# Fitting a nanobody to the tail of a bacterial cupin

The surface this nanobody covers, on a bacterial cupin domain protein, has two main parts. One is a short strand running into a pair of glycines. The other is the C-terminal tail, rich in isoleucine and proline.

The target sequence: MKHLEAYKQFEDSRGSFLGIVNSGHWEEINFVETSANQVRGGHYHKETRELFFIIEGDIEITISEINGGANKSFTVGPGAIFVIEPFEIHSFVCKTPCKWINVLSKRIDDQFHDIHIPSP

The starting nanobody: QVQLVESGGGLVQAGGSLRLSCAASRSDIRYLIVGWYRQAPGKQRELVADILVNGDTNYADSVKGRFTIARDNAKNTAYLQMNSLKPEDTAVYYCNARLPDYRSYNLWGQGTQVTVSS

Folding the sequences together gives this model.
């Protein structure tokens, strides 16, 4: 998991500008709302990167690599920008109502399924 | 290659009980929404109960108070306890496992017949 800084951020009398991403290849963008105490994720990708921008909420993220390593947990909130890499099993627990945007480097649809669940 | 195997169906008298099991073999169900659907002859398949990844449960109004869904992550198995069975509960019962966020990841069992005689 990679934490990112906004590529552009400024304020003036009109309001603010936050540049989330301006490089890379992205094929899918989603706006996601999740109720408090719900869980999202619980899977990994073999080829797809996911970029996240947190709009609202307090989220506990657990990351595990399929090829070993210890679980890592992070708490993120509004304004956080991060990337989930391939082979990272990721689970998101929303401690509050949450809103975020995620962006995928490859689209996932009925014909292309880069979504994998660990074996029991 | 079967990923979900239902068991525990059969013939039972009205007022009786059955426990359905759904054993998963290739996917760790702790990451999945697991549910039971049923389909009676000439009717559409309907949700009976499901259990979310966080443990929250949902039930059809027709089975509330009589049926209980549970999950045992250590056995990679989900259960439907069906008490106070009625003839209208007669149907084929299907186990379902799906990802919360991706409708295309959606697994179904072959179904198990439940028949409730009056």
């Amino acid at each position: 998991m990679k934490h990112l800084e906004a590529y552009k951020q400024f304020e003036d009398s009109r309001g603010s500008f936050l540049g989330i991403v301006n490089s890379g290849h992205w094929e899918e963008i989603n706006f996601v709302e999740t109720s408090a105490n719900q869980v999202r994720g619980g899977h990994y990708h073999k080829e797809t990167r996911e970029l996240f921008f947190i709009i609202e909420g307090d989220i506990e993220i657990t990351i595990s690599e399929i090829n070993g390593g210890a679980n890592k947990s992070f708490t993120v909130g509004p304004g956080a920008i991060f990337v989930i890499e391939p082979f990272e099993i990721h689970s998101f627990v929303c401690k509050t109502p949450c809103k975020w945007i995620n962006v995928l480097s490859k689209r996932i649809d009925d014909q292309f399924h880069d979504i994998h669940i660990p074996s029991p | 290659q079967v990923q979900l195997v239902e068991s525990g169906g059969g013939l039972v008298q009205a007022g009786g009980s059955l426990r359905l099991s759904c054993a998963a073999s290739r996917s760790d169900i702790r990451y999945l929404i697991v549910g039971w659907y049923r389909q009676a002859p000439g009717k559409q398949r309907e949700l009976v109960a499901d259990i979310l990844v966080n443990g929250d449960t949902n039930y059809a109004d027709s089975v509330k108070g009589r049926f209980t869904i549970a999950r045992d992550n250590a056995k990679n198995t989900a259960y439907l306890q069906m008490n106070s069975l009625k003839p209208e509960d007669t149907a084929v019962y299907y186990c379902n496992a799906r990802l919360p966020d991706y409708r295309s990841y959606n697994l179904w069992g072959q179904g198990t017949q439940v028949t409730v005689s009056s």

Numbering is sequential along each chain, with no antibody scheme applied. The nanobody's CDR1 loop lies against the tail, CDR2 meets the strand, and CDR3 touches both. All structures and binding effects here are computed, and none has been tested experimentally.

Each trial edits the baseline, the best design so far. Edited residues are always the nanobody's, and the residues they touch are the target's.

## CDR3 and its neighbors

What does D28→M/D101→N/S104→N/Y105→Q do? D28 pairs its backbone with P118, D101 forms a salt bridge with R40, S104 grazes D110 and H113, and Y105 rests on I117. Predicted affinity decreases sharply, and the model cannot place the nanobody reliably. Losing the charge opposite R40 may contribute.

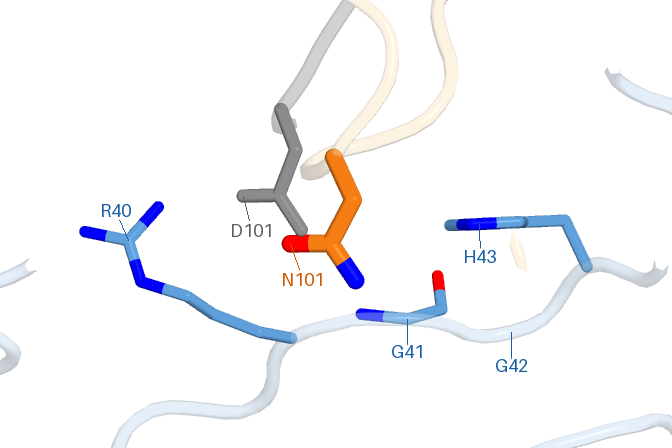
D101→N, overlaid on the baseline pose near R40 and G41, with the old side chain gray, the new one orange and target residues blue. Here and below, any dashes link polar atoms that lie close in one sampled model; the text follows the consensus of the predictions, so the two can differ.

How about R26→Q/N54→S/Y102→W/S104→Y? N54 hydrogen-bonds to the N37 backbone and Y102 lies against H43 and I115, while R26 and S104 make only glancing contact. The variant ranks lower, with an uncertain pose. Serine may be too short to reach N37, or the larger rings may crowd CDR3.

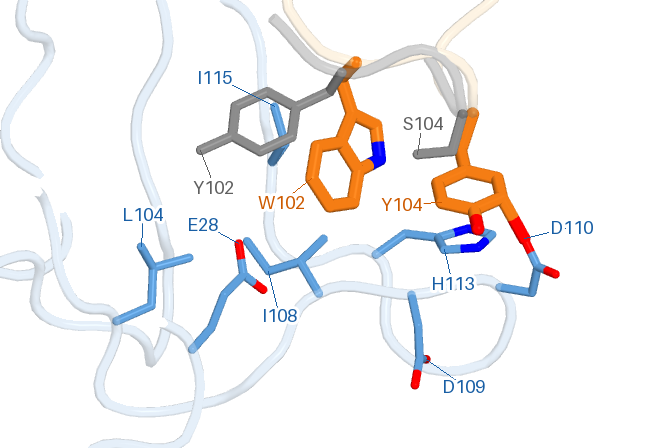
Y102→W and S104→Y beside the target's I108, D110, H113 and I115.

Where does S27→N/Y31→G/P100→L/Y102→A lead? S27 touches I117, Y31 covers G42 and P118, P100 brushes V39, and Y102 meets H43 and I115. These edits are expected to hurt badly. No dependable pose emerges, plausibly because removing both tyrosine rings strips away much of the packing surface.

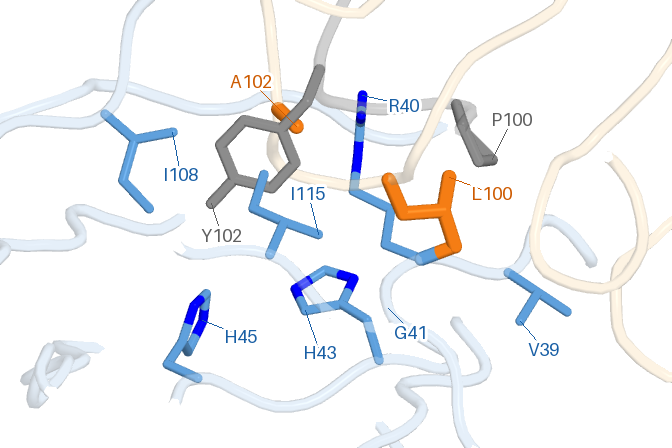
P100→L and Y102→A near the target's V39, H43 and I115.

What comes of L52→F/D101→S/S104→N? L52 skims Q38 and S104 skims the tail, while D101 holds R40 and the G41 backbone. Predicted affinity decreases. The placement is unclear, but serine cannot replace a salt bridge.

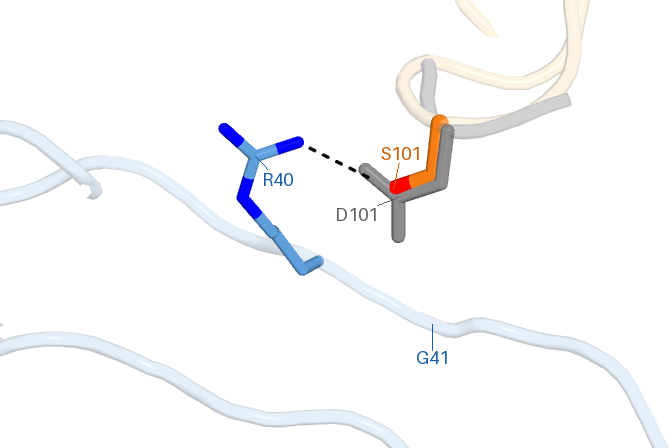
D101→S next to the target's R40 and G41.

## CDR1 and the end of the tail

What happens with S27→I/D28→L/P100→S? S27 sits on I117, D28 bonds to the P118 backbone and touches P120, and P100 grazes V39. This combination ranks higher and becomes the baseline.

I27 stays on I117. L28 keeps the backbone bond and spreads across P118, S119 and P120, although the nanobody's N76 loses contact with P120. S100 makes little contact. Nonpolar side chains probably suit this greasy stretch better than serine and aspartate, though no edit is tested alone.

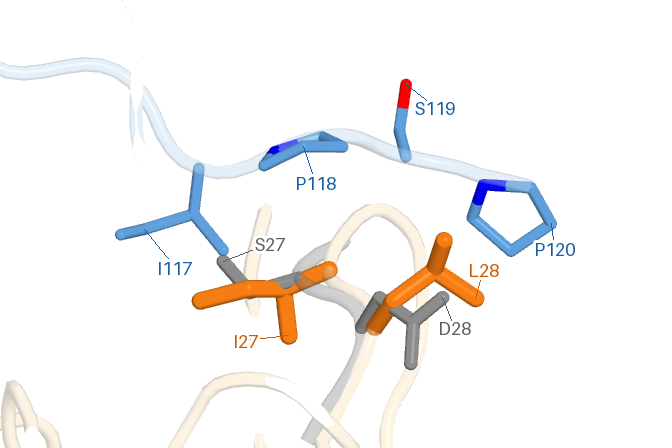
S27→I and D28→L along the target's I117 to P120.

What is the effect of L28→V/L52→D/S100→T/Y105→M? L28 lines the tail's end, L52 and S100 brush the strand, and Y105 now has no stable partner. The design ranks much lower and lacks a trustworthy pose. Valine may fall short of the surface leucine covers.

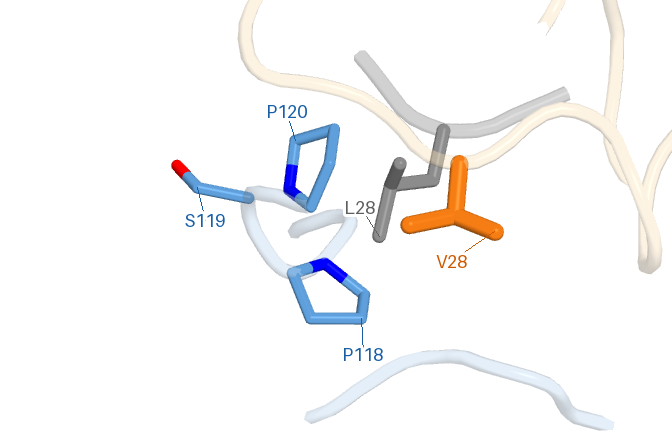
L28→V beside the target's P118, S119 and P120.

And R26→L/Y31→F/L32→I/R103→P? R26 grazes S119 and P120, Y31 contacts G42, I89 and P118, L32 leans on I117, and R103 has no lasting contact. Predicted affinity increases, so all these edits join the baseline.

L26 makes a backbone hydrogen bond to S119, while F31 and I32 keep their predecessors' partners. CDR3 shifts more: S100 now bonds to H113 and packs against I115, and Y105 bonds to the D109 backbone. L99 loosens from I117, and D101 stops packing against R40 but keeps the salt bridge. P103 has no steady partner, yet proline restricts the backbone and may favor this loop shape.

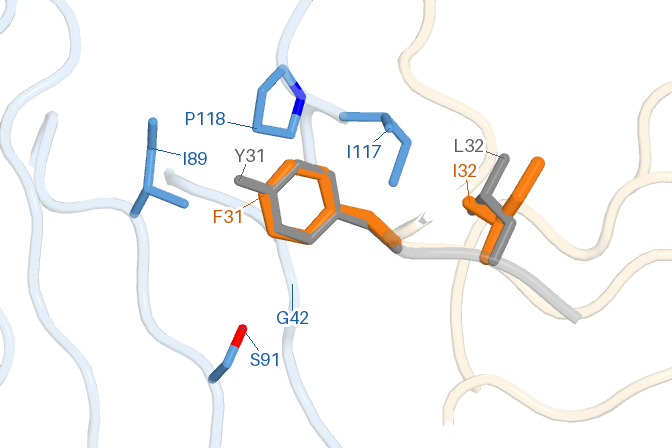
Y31→F and L32→I among the target's G42, I89, I117 and P118.

## Both loops along the tail

How does L26→V/F31→I/S100→M/Y105→T fare? L26 bonds to S119, F31 covers G42, I89 and P118, S100 bonds to H113, and Y105 reaches the backbone of D109 and D110. The set is expected to hurt considerably, and the pose is unresolved. Methionine lacks serine's hydroxyl, and threonine lacks tyrosine's reach, so CDR3 may lose its hold.

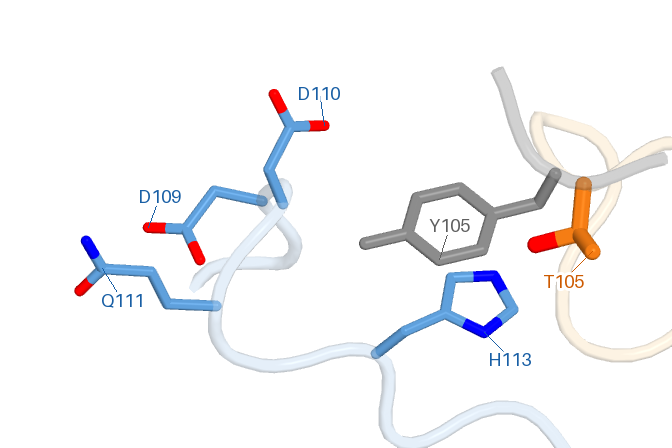
Y105→T, overlaid on the baseline pose near the target's D109, D110 and H113.

What follows from L26→M/L28→V/D56→V/Y105→N? The leucines hold the tail's end, D56 hydrogen-bonds to Q38, and Y105 contacts D109, D110 and H113. Predicted affinity falls steeply. With no reliable pose, the cause is open, though valine at 56 cannot supply the side-chain bond.

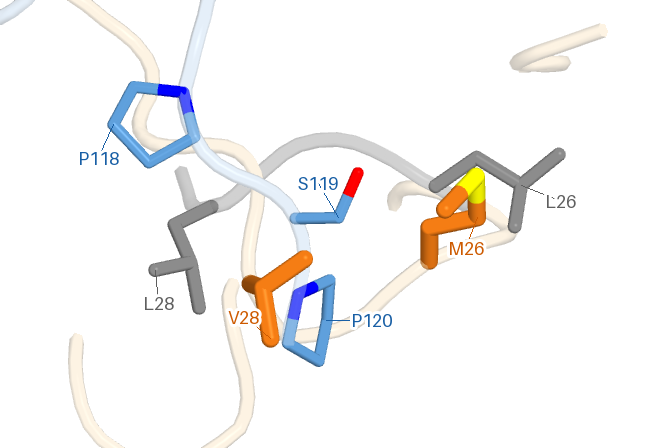
L26→M and L28→V, overlaid on the baseline pose along the target's P118 to P120.

What about I27→V/F31→M/D56→N? I27 rests on I117, F31 on G42, I89 and P118, and D56 bonds to Q38. The result ranks far lower, without a settled placement. Modest as they look, these edits trim one nonpolar contact and trade a flat ring for a flexible chain, which may loosen CDR1.

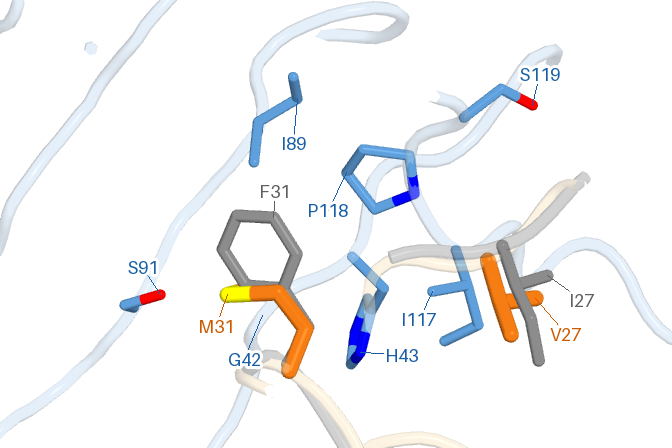
I27→V and F31→M, overlaid on the baseline pose near the target's G42, I89, I117 and P118.

What does F31→Y/L99→P/S100→I/Y102→W change? F31 covers its usual patch, L99 grazes I115 and I117, S100 bonds to H113, and Y102 packs against I108 and bonds to its backbone. Predicted affinity decreases substantially.

Y31 keeps the same partners. P99 packs against I117, I100 against V39 and R40, and W102 against I108 and I115, while D101 regains contacts with R40 and G41. However, the hydrogen bonds from positions 100, 102 and 105 to H113, I108 and D109 disappear. The added packing apparently does not make up for them.

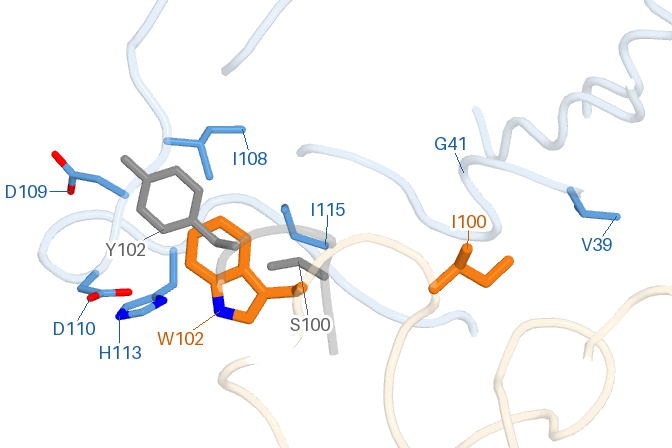
S100→I and Y102→W near the target's V39, I108, H113 and I115.

## The strand and the loops around it

How does the interface take L52→N/D101→R/Y102→W? L52 brushes Q38, D101 pairs with R40, and Y102 holds I108. A large decrease in affinity is predicted. The pose is uncertain, but arginine at 101 would put a positive charge opposite R40, where repulsion is likely.

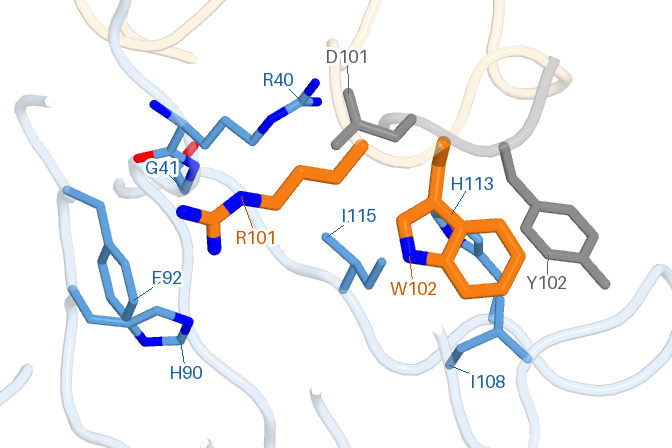
D101→R and Y102→W, overlaid on the baseline pose near the target's R40 and I108.

Where does L28→N/N54→G/Y105→F land? L28 lines P118 to P120, N54 bonds to N37 and Q38, and Y105 bonds to D109 and D110. It ranks far below the baseline, with no convincing pose. Glycine and phenylalanine both lack hydrogen-bonding side chains, and asparagine probably suits the prolines poorly.

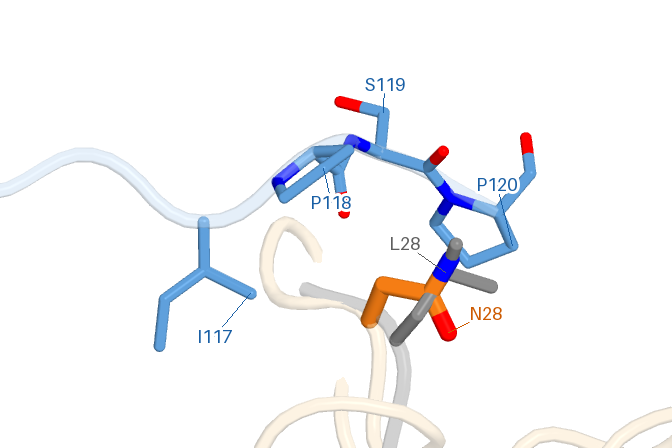
L28→N beside the target's I117 to P120.

What results from L26→F/L28→W/F31→R? The leucines meet the tail's end, and F31 sits on G42, I89 and P118. These edits are expected to hurt a great deal, and the model finds no firm placement. The larger rings may not fit, and arginine brings charge to a nonpolar patch.

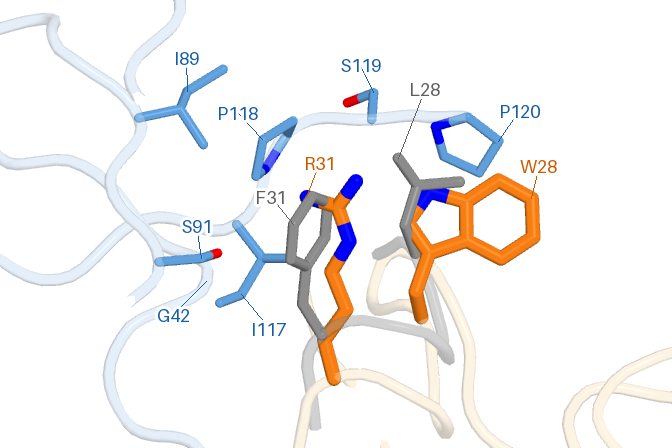
L28→W and F31→R near the target's G42, I89 and P118 to P120.

How do things go with L26→G/D56→A/Y105→S? L26 bonds to S119, D56 to Q38, and Y105 to D109 and D110. Predicted affinity drops markedly. No pose is secure, but the shortened side chains at 56 and 105 probably cannot reach their partners.

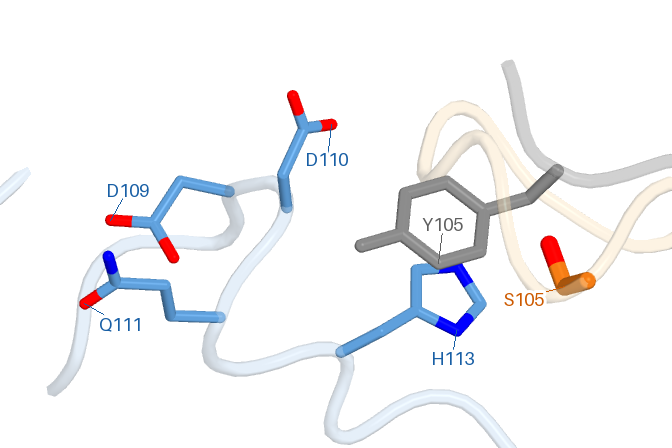
Y105→S, overlaid on the baseline pose near the target's D109, D110 and H113.

What does I27→L/F31→A/D101→G/Y102→R bring? The old residues contact I117, the patch around G42, R40 and I108, respectively. The variant ranks much lower and cannot be positioned with confidence. Losing two aromatic rings and the salt bridge together offers several possible explanations.

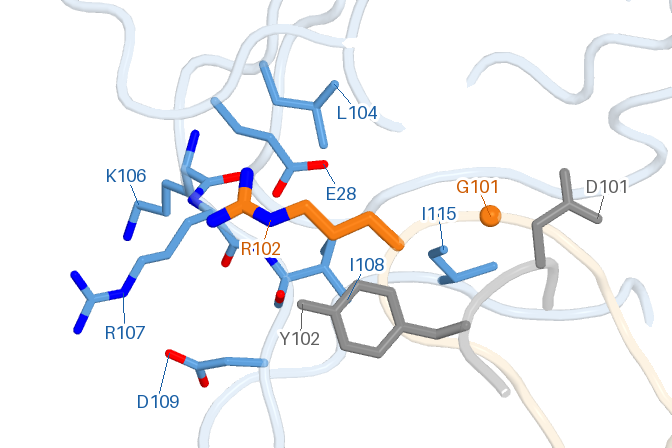
D101→G and Y102→R, overlaid on the baseline pose near the target's I108, D109 and I115.

And F31→Y/N54→M/D56→Y? F31 packs against G42, I89 and P118, while N54 and D56 hydrogen-bond to the strand. The expected harm is large, and the pose is doubtful. Tyrosine at 31 has kept these contacts in other designs, so suspicion falls more on the bulky CDR2 replacements.

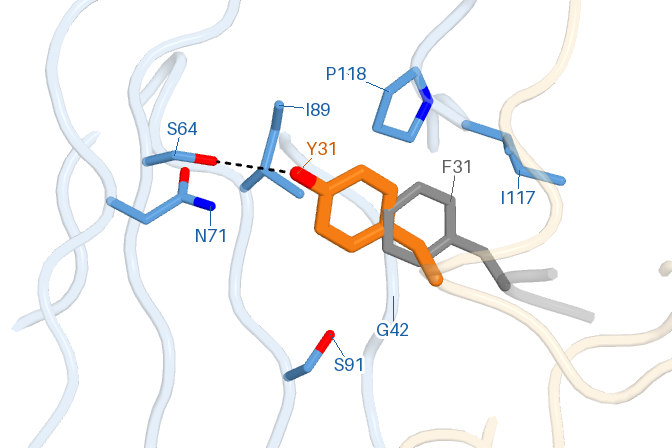
F31→Y near the target's G42, I89 and P118.

What happens under L52→K/S100→D/D101→G/Y102→R? L52 skims Q38, S100 bonds to H113, D101 pairs with R40, and Y102 holds I108. Predicted affinity decreases greatly, again without a credible pose. Moving the aspartate one position along does not appear to compensate, though the other edits cloud that reading.

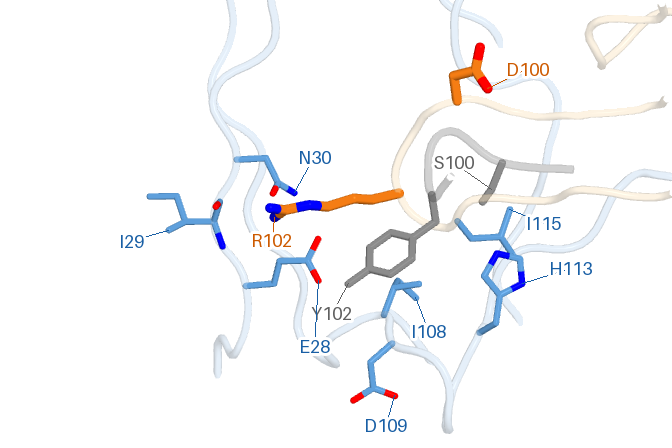
S100→D and Y102→R, overlaid on the baseline pose near the target's I108, D109, H113 and I115.

## The whole interface

The best design carries R26→L/S27→I/D28→L/Y31→F/L32→I/P100→S/R103→P. It ranks far higher than the start, and its modeled interface is moderately confident.

Its sequence: QVQLVESGGGLVQAGGSLRLSCAASLILIRFIIVGWYRQAPGKQRELVADILVNGDTNYADSVKGRFTIARDNAKNTAYLQMNSLKPEDTAVYYCNARLSDYPSYNLWGQGTQVTVSS

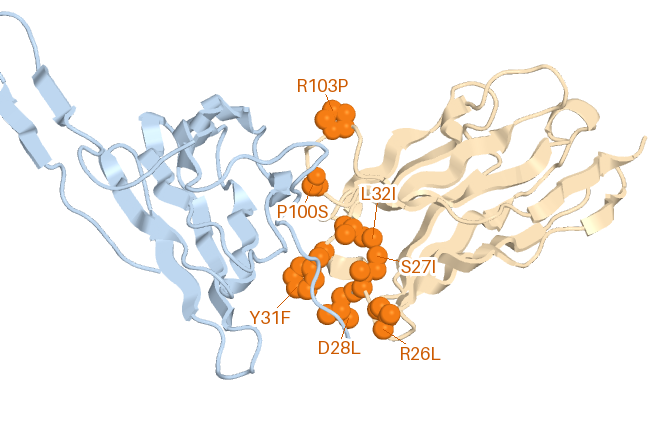
The final complex, with the target pale blue, the nanobody pale orange and side chains that differ from the start as orange spheres.

Because every trial combines edits, the preferences of single positions remain inferences. At the tail's end, the predictions favor a nonpolar CDR1: isoleucines at 27 and 32 against the target's I117, leucine at 28 along P118 to P120, and an aromatic ring at 31 over G42, I89 and P118. Backbone hydrogen bonds from 26 and 28 secure this stretch.

Elsewhere they favor precise polar contacts. The nanobody's N54 and D56 bond to the target's N37 and Q38, V53 packs against V39, and D101 offsets the charge of R40. In CDR3, hydroxyl-bearing S100, Y102, S104 and Y105 bond to the target's H113, I108, D110 and D109, with proline at 103 possibly steadying the loop.

The changes to avoid, on these predictions, are removing or reversing the charge at 101, stripping the rings at 31, 102 or 105, and trading the hydrogen bonds of CDR2 or CDR3 for extra bulk.